# Designing a minibinder against a Pseudomonas DUF4123 protein

The target, a DUF4123 domain-containing protein from Pseudomonas: MSAYQHLDDLGLLRPANSPSAFVLVEASAERNLLARLEFHGVAHRSLWRLESLSGLEQHAPYLCQVERGSDFDDWLGEHYDRLALTWMFSRRPFPELWQHLRRFSKFEDQGRFFFLRLGHPDALHTYVASLSHAPEPLARLFAEGGIEALYFHGPHSGLSRRVQPLFEQQGDSAATFDGCLVWHEVTTKVDS

The starting binder, 63 residues long: NDFDLKIISAFGGKVYFINIFKKNGEVSVYIAESLKDIDNPKKLTKEETKETLKKIGWESLLQ

Backbone model:
């Protein structure tokens, strides 16, 4: 089953005219992930400036564009239950999204810089949730609607949640409102 | 290669400020649970370092 098929079965894709799907993933999430990306010619780029972080390529967060029906789509689908990553849904081209997300790669406090783990779904989920009552930072993170939704997929922690800003309504009765955020718990079907 | 990496990560329901430092093949980890503690972080023992790196999925840094 392809990754796009997993997303469709979970109700994460629109029936028609769905936005493109991107992933935020740490290169260490799977052995040989970077080689796999190169082999399939996947549009991918590190959100860290690797020239200054020699030897850390395997731990950096990457933005990847997932083409529906591609070999990479199939590979992600076969690894779906083991890969911790965040899906990002957007109609914007890869270079614009990459440049946008670069602005959120670091946290600064009194001249001290810490990398946000944008490629780790549990960490990113915590950061996004912290913005629930901060509408301007939240709007900036979602590129004023250019990022339509995020889906956090943390198979080891049991995290499976979709979030969108309130200004992009979805009329889903399972939605939970938290300040400026709308959450949906996404559950795997339990056999009966 | 030597490095000095500072990250924010979450595990066990808490957020941590983590400095991972590698010099001459030896990895050291310093951890703080708040911005207040960043200037005096706890240096982890070797066993705590291995366990923390395992929890954040970066145990491969010990290779």
């Amino acid at each position: 089953m392809s990754a796009y098929q997993h997303l469709d079965d979970l109700g994460l894709l629109r029936p028609a005219n769905s936005p493109s799907a991107f992933v935020l993933v740490e290169a260490s999430a799977e052995r040989n992930l970077l080689a796999r990306l190169e082999f399939h010619g996947v549009a991918h780029r590190s959100l860290w400036r690797l020239e200054s972080l020699s030897g850390l390529e395997q731990h950096a967060p990457y933005l990847c564009q997932v083409e529906r029906g591609s070999d990479f789509d199939d590979w992600l689908g076969e690894h779906y239950d083991r890969l911790a990553l965040t899906w990002m849904f957007s109609r914007r081209p890869f270079p614009e999204l990459w440049q946008h997300l670069r602005r959120f790669s670091k946290f600064e406090d009194q001249g001290r810089f810490f990398f946000l783990r944008l490629g780790h779904p549990d960490a990113l989920h915590t950061y996004v949730a912290s913005l629930s009552h901060a509408p301007e930072p939240l709007a900036r993170l979602f590129a004023e609607g250019g990022i339509e939704a995020l889906y956090f997929h943390g198979p080891h922690s049991g995290l499976s949640r979709r979030v969108q800003p309130l200004f992009e309504q979805q009329g889903d009765s399972a939605a939970t409102f938290d300040g400026c955020l709308v959450w949906h718990e996404v559950t795997t079907k339990v056999d009966s | 290669n030597d490095f000095d990496l500072k990250i924010i990560s979450a595990f066990g329901g808490k957020v941590y400020f983590i400095n991972i430092f590698k010099k001459n093949g030896e990895v050291s980890v310093y951890i703080a649970e708040s911005l207040k503690d960043i200037d005096n972080p706890k240096k982890l023992t070797k066993e705590e370092t291995k366990e923390t790196l395992k929890k954040i999925g970066w145990e491969s840094l010990l290779q």

The binder's first strand pairs with a target strand at Phe115, beside the target's Phe107, Phe114 and Leu116. Target residues Arg112 and Arg117 offer polar contacts, and the binder's second helix lies against target Glu26 and His59.

All structures and binding outcomes here are computed, not measured. Each variant is built on and compared with the reference, the best design so far. Changes always refer to the binder.

## 1. I38T

The binder bearing I38T is predicted to engage the target about as tightly as the reference. In a binder loop, Ile38 packs against target Arg112 and Phe114. Threonine keeps the Phe114 contact and hydrogen-bonds to Arg112, apparently an even trade. The starting design remains the reference.

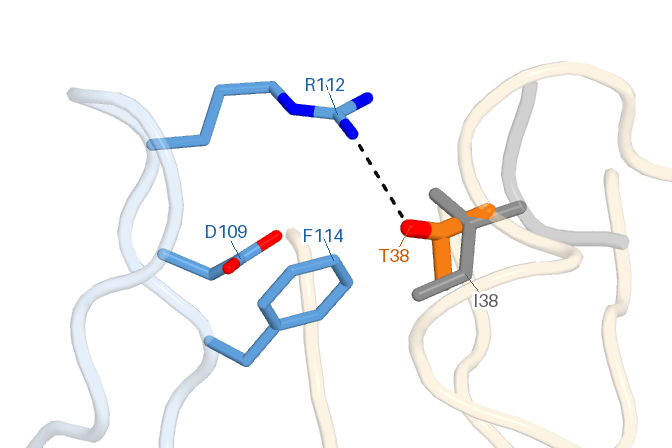
I38T beside target Asp109, Arg112 and Phe114, with the old side chain gray, the new one orange and target residues blue. These views use one predicted model apiece and draw its polar contacts as dashes; only those that persist from model to model count as bonds in the text.

## 2. F17Y, I18M and I38V

In the prediction, this variant performs on par with the reference. On the binder's second strand, Tyr17 keeps target Phe114 but loses Phe107, and Met18 gives up a marginal contact with Phe114. Binder Val38 packs as isoleucine does, while Trp58 gains target Trp48. The changes are tolerated together but not kept.

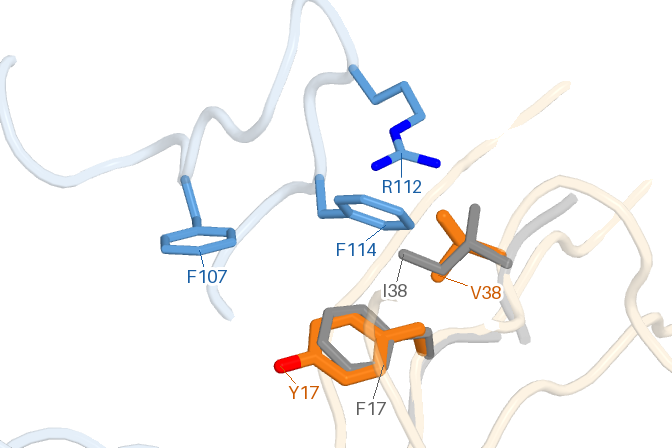
I38V and F17Y with target Phe107, Arg112 and Phe114.

## 3. F3H

With F3H, predicted binding weakens. Phe3, on the binder's first strand, packs against target Leu56. Histidine instead touches target Ser54 and hydrogen-bonds to its backbone, while binder Asn1 loses its bond to that serine. Although binder Leu61 picks up Leu56, the polar ring seems a poor substitute at this hydrophobic spot. Phe3 stays.

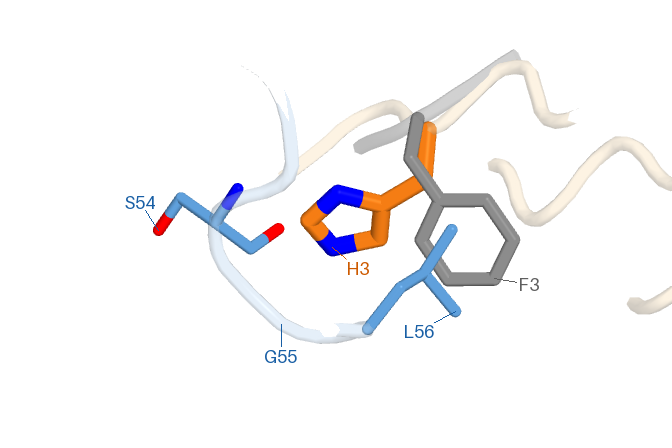
F3H with target Ser54, Gly55 and Leu56.

## 4. K6Q, W58L and L61Y

The binder bearing these changes is expected to engage the target far less tightly than the reference, and it cannot be placed reliably. In the reference, binder Lys6 packs on target Phe114 and pairs with the Phe115 backbone. In the binder's second helix, Leu61 touches target His59, and Trp58 hydrogen-bonds to Glu26 while packing against it, His59 and Arg117.

Leucine lacks tryptophan's broad ring and hydrogen-bond donor, making W58L a plausible cause, though its effect is not isolated. The variant is discarded.

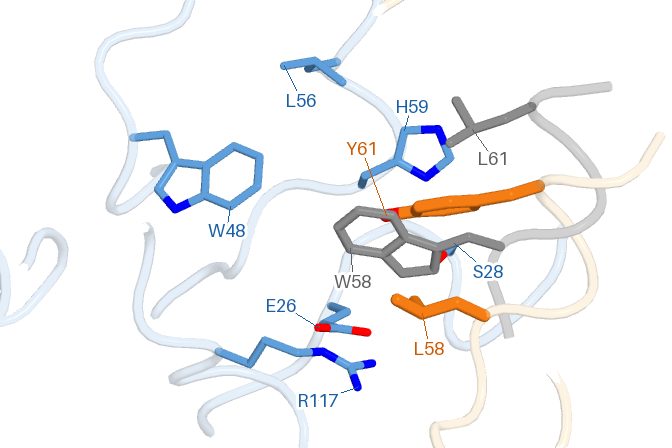
W58L and L61Y with target Glu26, His59 and Arg117.

## 5. D2Y, F3M and G57L

This variant performs worse than the reference in the model. Binder Tyr2, like the aspartate before it, makes no lasting contact. Met3 still packs on target Leu56, and the loop residue Leu57 reaches target His156, but binder Asn1 again loses target Ser54. Both variants replacing Phe3 fare worse, which suggests its ring matters, although the other changes could contribute here. None is retained.

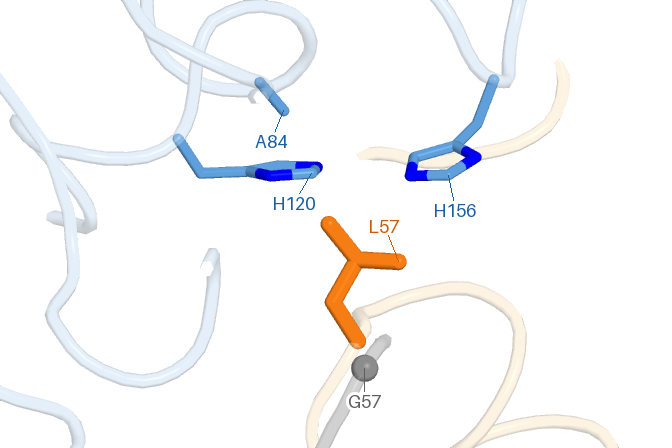
G57L with target Ala84, His120 and His156.

## 6. V15L

Predicted binding improves with V15L. Val15, on the binder's second strand, packs against Thr126 in a target helix, and the longer leucine also reaches Tyr127. Binder Ala10 now packs on target Ala123 and Thr126, and binder Trp58 hydrogen-bonds to target His59. Fuller hydrophobic contact with the helix probably explains the gain. This variant becomes the reference.

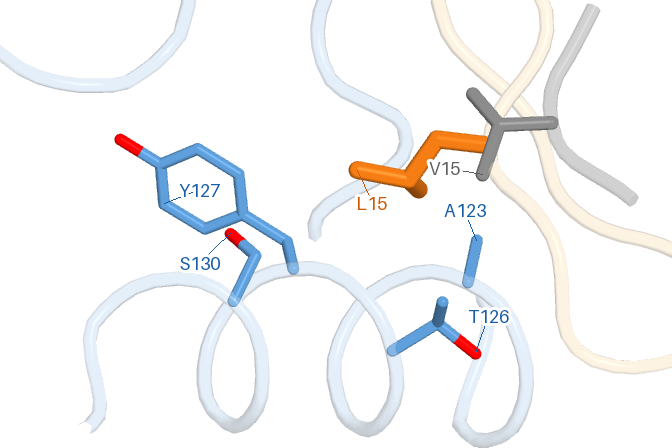
V15L with target Ala123, Thr126 and Tyr127.

## 7. L15F

The binder bearing L15F is modelled to engage the target about as tightly as the reference. Phenylalanine keeps target Thr126 and Tyr127 and adds Ser130. Binder Ile7 gains target Arg117, while binder Trp58 loses its hydrogen bond to target His59. Bulk beyond leucine seems to fit without helping, so Leu15 stays.

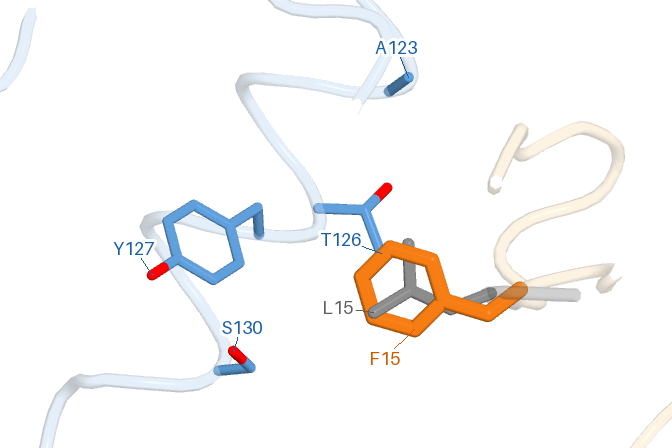
L15F with target Thr126, Tyr127 and Ser130.

## 8. S9R

The S9R variant performs far worse than the reference in the prediction, with no dependable placement on the target. Ser9, on the binder's first strand, packs against target Arg117 and hydrogen-bonds to it. A second arginine would likely bring crowding and charge repulsion. Ser9 is retained.

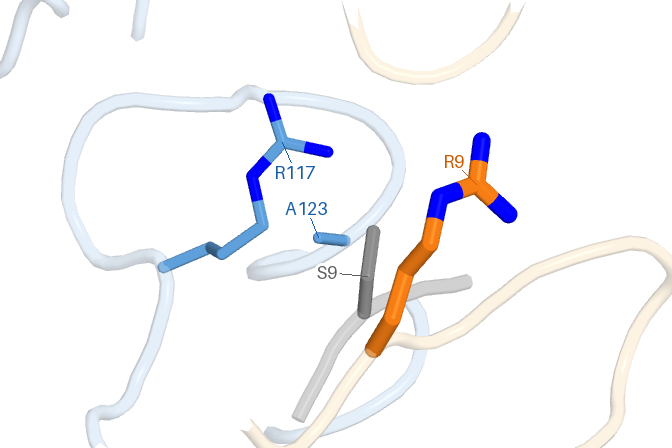
S9R with target Arg117 and Ala123.

## 9. I38Y, D39V and I56Y

These changes weaken predicted binding. Binder Tyr38 still packs on target Arg112 and Phe114, but Val39 cannot form aspartate's salt bridge with Arg112. In the binder's first helix, Tyr56 packs on target Arg117 where Ile56 makes a backbone hydrogen bond.

Other contacts shift: binder Ile8 gains a backbone bond to Arg117, while binder Phe17 and Leu35 lose target Phe107. The lost polar contacts may be responsible, but the effects cannot be separated. The reference stands.

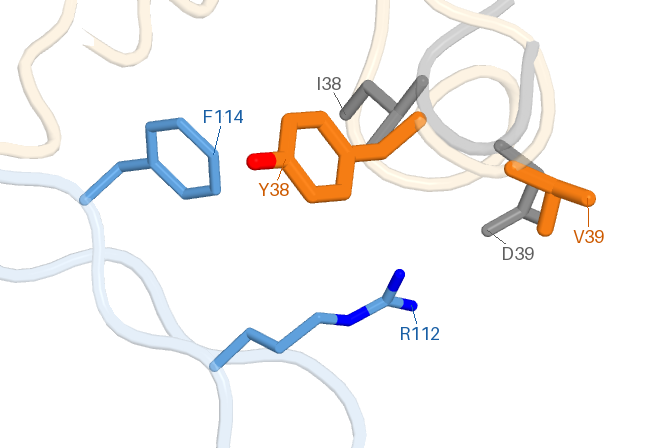
I38Y and D39V with target Arg112 and Phe114.

## 10. A10R

The binder bearing A10R is predicted to engage the target far less tightly than the reference. Ala10, on the binder's first strand, packs against target Ala123 and Thr126. Arginine keeps both, adding a salt bridge to Asp122 and a hydrogen bond to Thr126. These contacts do not explain the loss. Perhaps confining a long, charged side chain costs more than they return. Ala10 stays.

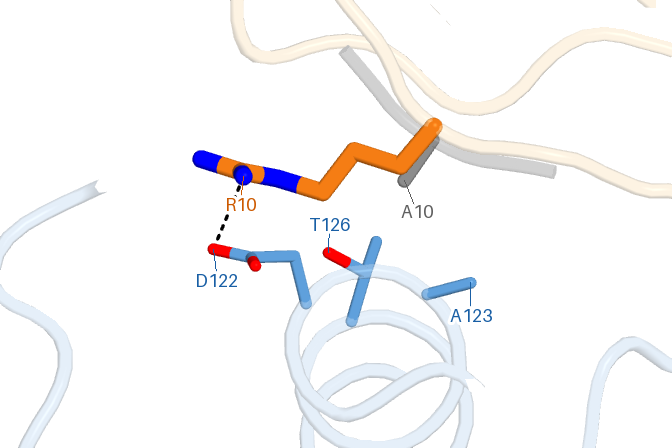
A10R with target Asp122, Ala123 and Thr126.

## 11. I38Y

The I38Y variant is computed to perform on par with the reference. Tyrosine packs on target Arg112 and Phe114, as isoleucine does. The loss in variant 9 therefore probably arises from D39V, I56Y or the combination. Ile38 is kept.

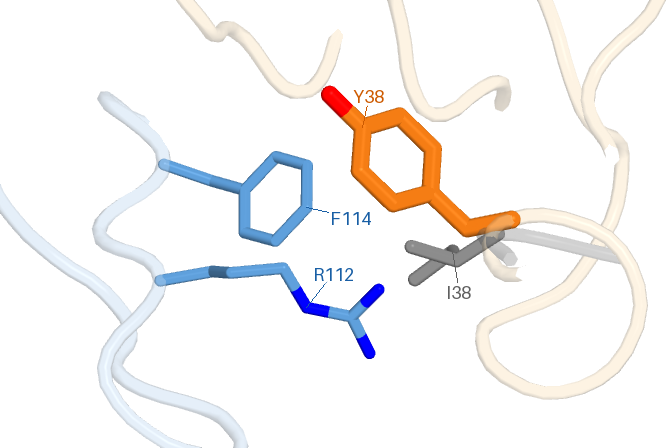
I38Y with target Arg112 and Phe114.

## 12. K6N, L35K and G57E

Predicted binding improves with these changes. Binder Asn6 preserves lysine's contacts with target Phe114 and Phe115 and adds a hydrogen bond to the Phe113 backbone. In a binder loop, Lys35 gives up leucine's packing on target Phe107 but forms a salt bridge with Asp109. Binder Glu57, replacing a glycine with no lasting contact, hydrogen-bonds to target His120 and packs on His156, despite lying near the like-charged Asp122.

Binder Ile8 also gains a backbone bond to target Arg117, although binder Phe17 loses target Phe107 and binder Trp58 loses its bond to target His59. Better polar complementarity is a reasonable explanation, but no single change can take the credit. This variant becomes the reference.

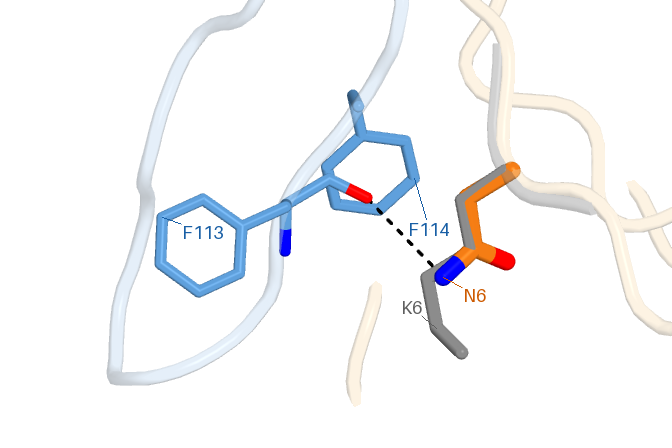
K6N with target Phe113 and Phe114.

## 13. L61M

The binder bearing L61M is expected to engage the target about as tightly as the reference. From the binder's second helix, methionine packs on target His59 just as leucine does, suggesting that either nonpolar side chain suffices. Leu61 stays.

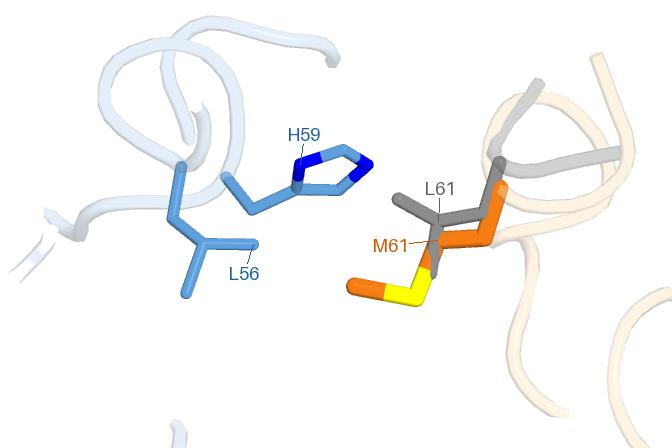
L61M with target Leu56 and His59.

## 14. L5I, S28E and S34E

In the prediction, this variant performs far worse than the reference and finds no reliable position. Leu5, on the binder's first strand, packs against target Leu56 and Phe115, while binder Ser28 and Ser34 make no lasting target contact. Isoleucine's different branching might disturb the packing, or the added negative charges might unsettle the binder. The reference is unchanged.

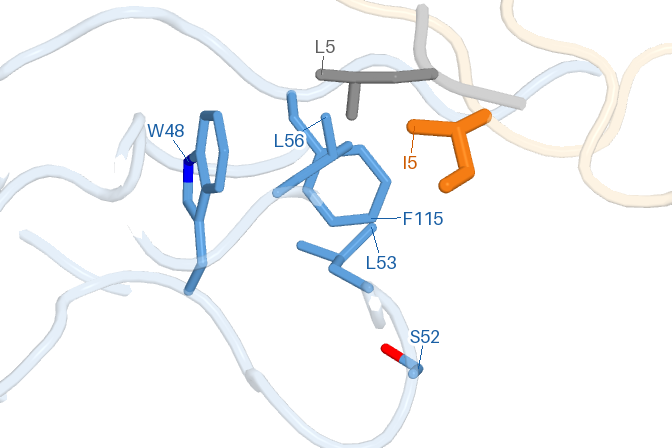
L5I with target Trp48, Leu56 and Phe115.

## 15. I31V, S34E and K55E

Predicted binding weakens with these changes. The positions lie in the binder's third strand, a loop and the first helix, and none holds a target contact before or after. Binder Ile38 loses target Asp109 and binder Trp58 gains target Trp48, which hardly explains the result. An indirect effect on fold or charge is possible. The changes are dropped.

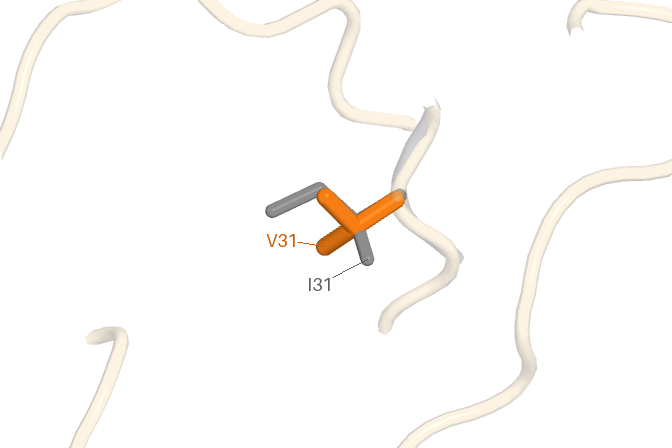
I31V, with no target residue close enough to be drawn.

## 16. L5I, L15I and I38L

The binder bearing these changes is predicted to engage the target less tightly than the reference. Binder Ile5 keeps target Leu56 and Phe115 and adds Trp48. Binder Ile15 retains target Thr126 and Tyr127, and binder Leu38 adds packing on target Arg112.

Elsewhere, target Phe107 regains binder contacts, but packing is lost between binder Ile7 and target Arg117, binder Glu57 and target His156, and binder Trp58 and target Glu26. Side-chain shape may matter, though no one change is shown to be responsible. The reference stands.

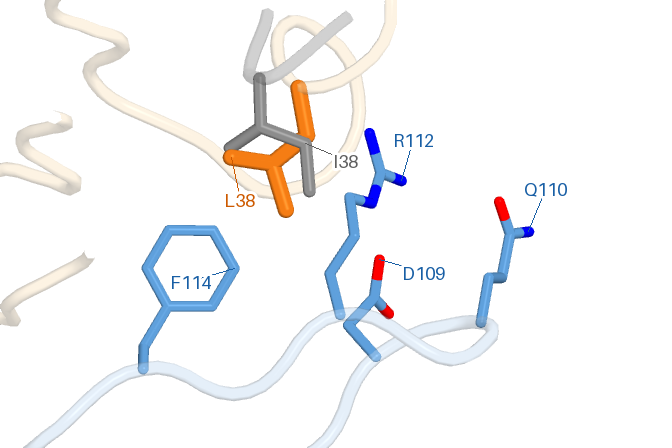
I38L with target Asp109, Arg112 and Phe114.

## The final design

Variant 12 is the best overall, carrying K6N, V15L, L35K and G57E. Its interface is confidently modelled, and its predicted binding is far better than that of the starting design.

Final sequence: NDFDLNIISAFGGKLYFINIFKKNGEVSVYIAESKKDIDNPKKLTKEETKETLKKIEWESLLQ

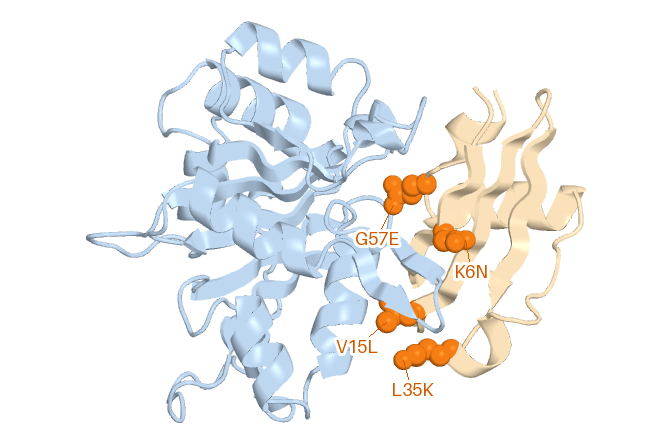
The final complex, with the target pale blue, the binder pale orange and side chains that differ from the start as orange spheres.

## What the target wants from a binder

The predictions favor a binder strand paired with the target backbone at Phe115 and Arg117. Binder Phe3, Leu5 and Ile8 supply hydrophobic packing against target Leu56, Phe107 and the stretch from Phe114 to Leu116. Binder positions 9 and 10 favor their small serine and alanine over arginine, while position 15 favors leucine or phenylalanine over valine against target Thr126 and Tyr127.

Around this core, the favored design has polar partners: binder Asn6 for the target's Phe113 backbone, Lys35 for target Asp109, Asp39 for target Arg112, Glu57 for target His120 and Trp58 for target Glu26. Evidence for these comes only from grouped changes. Binder position 38 tolerates varied side chains, and position 61 accepts leucine or methionine.

The predictions argue against histidine at binder position 3 and arginine at 9 or 10. They also suggest caution with L5I and S34E, which appear only in poorer combinations. An added contact alone is no assurance of better predicted binding.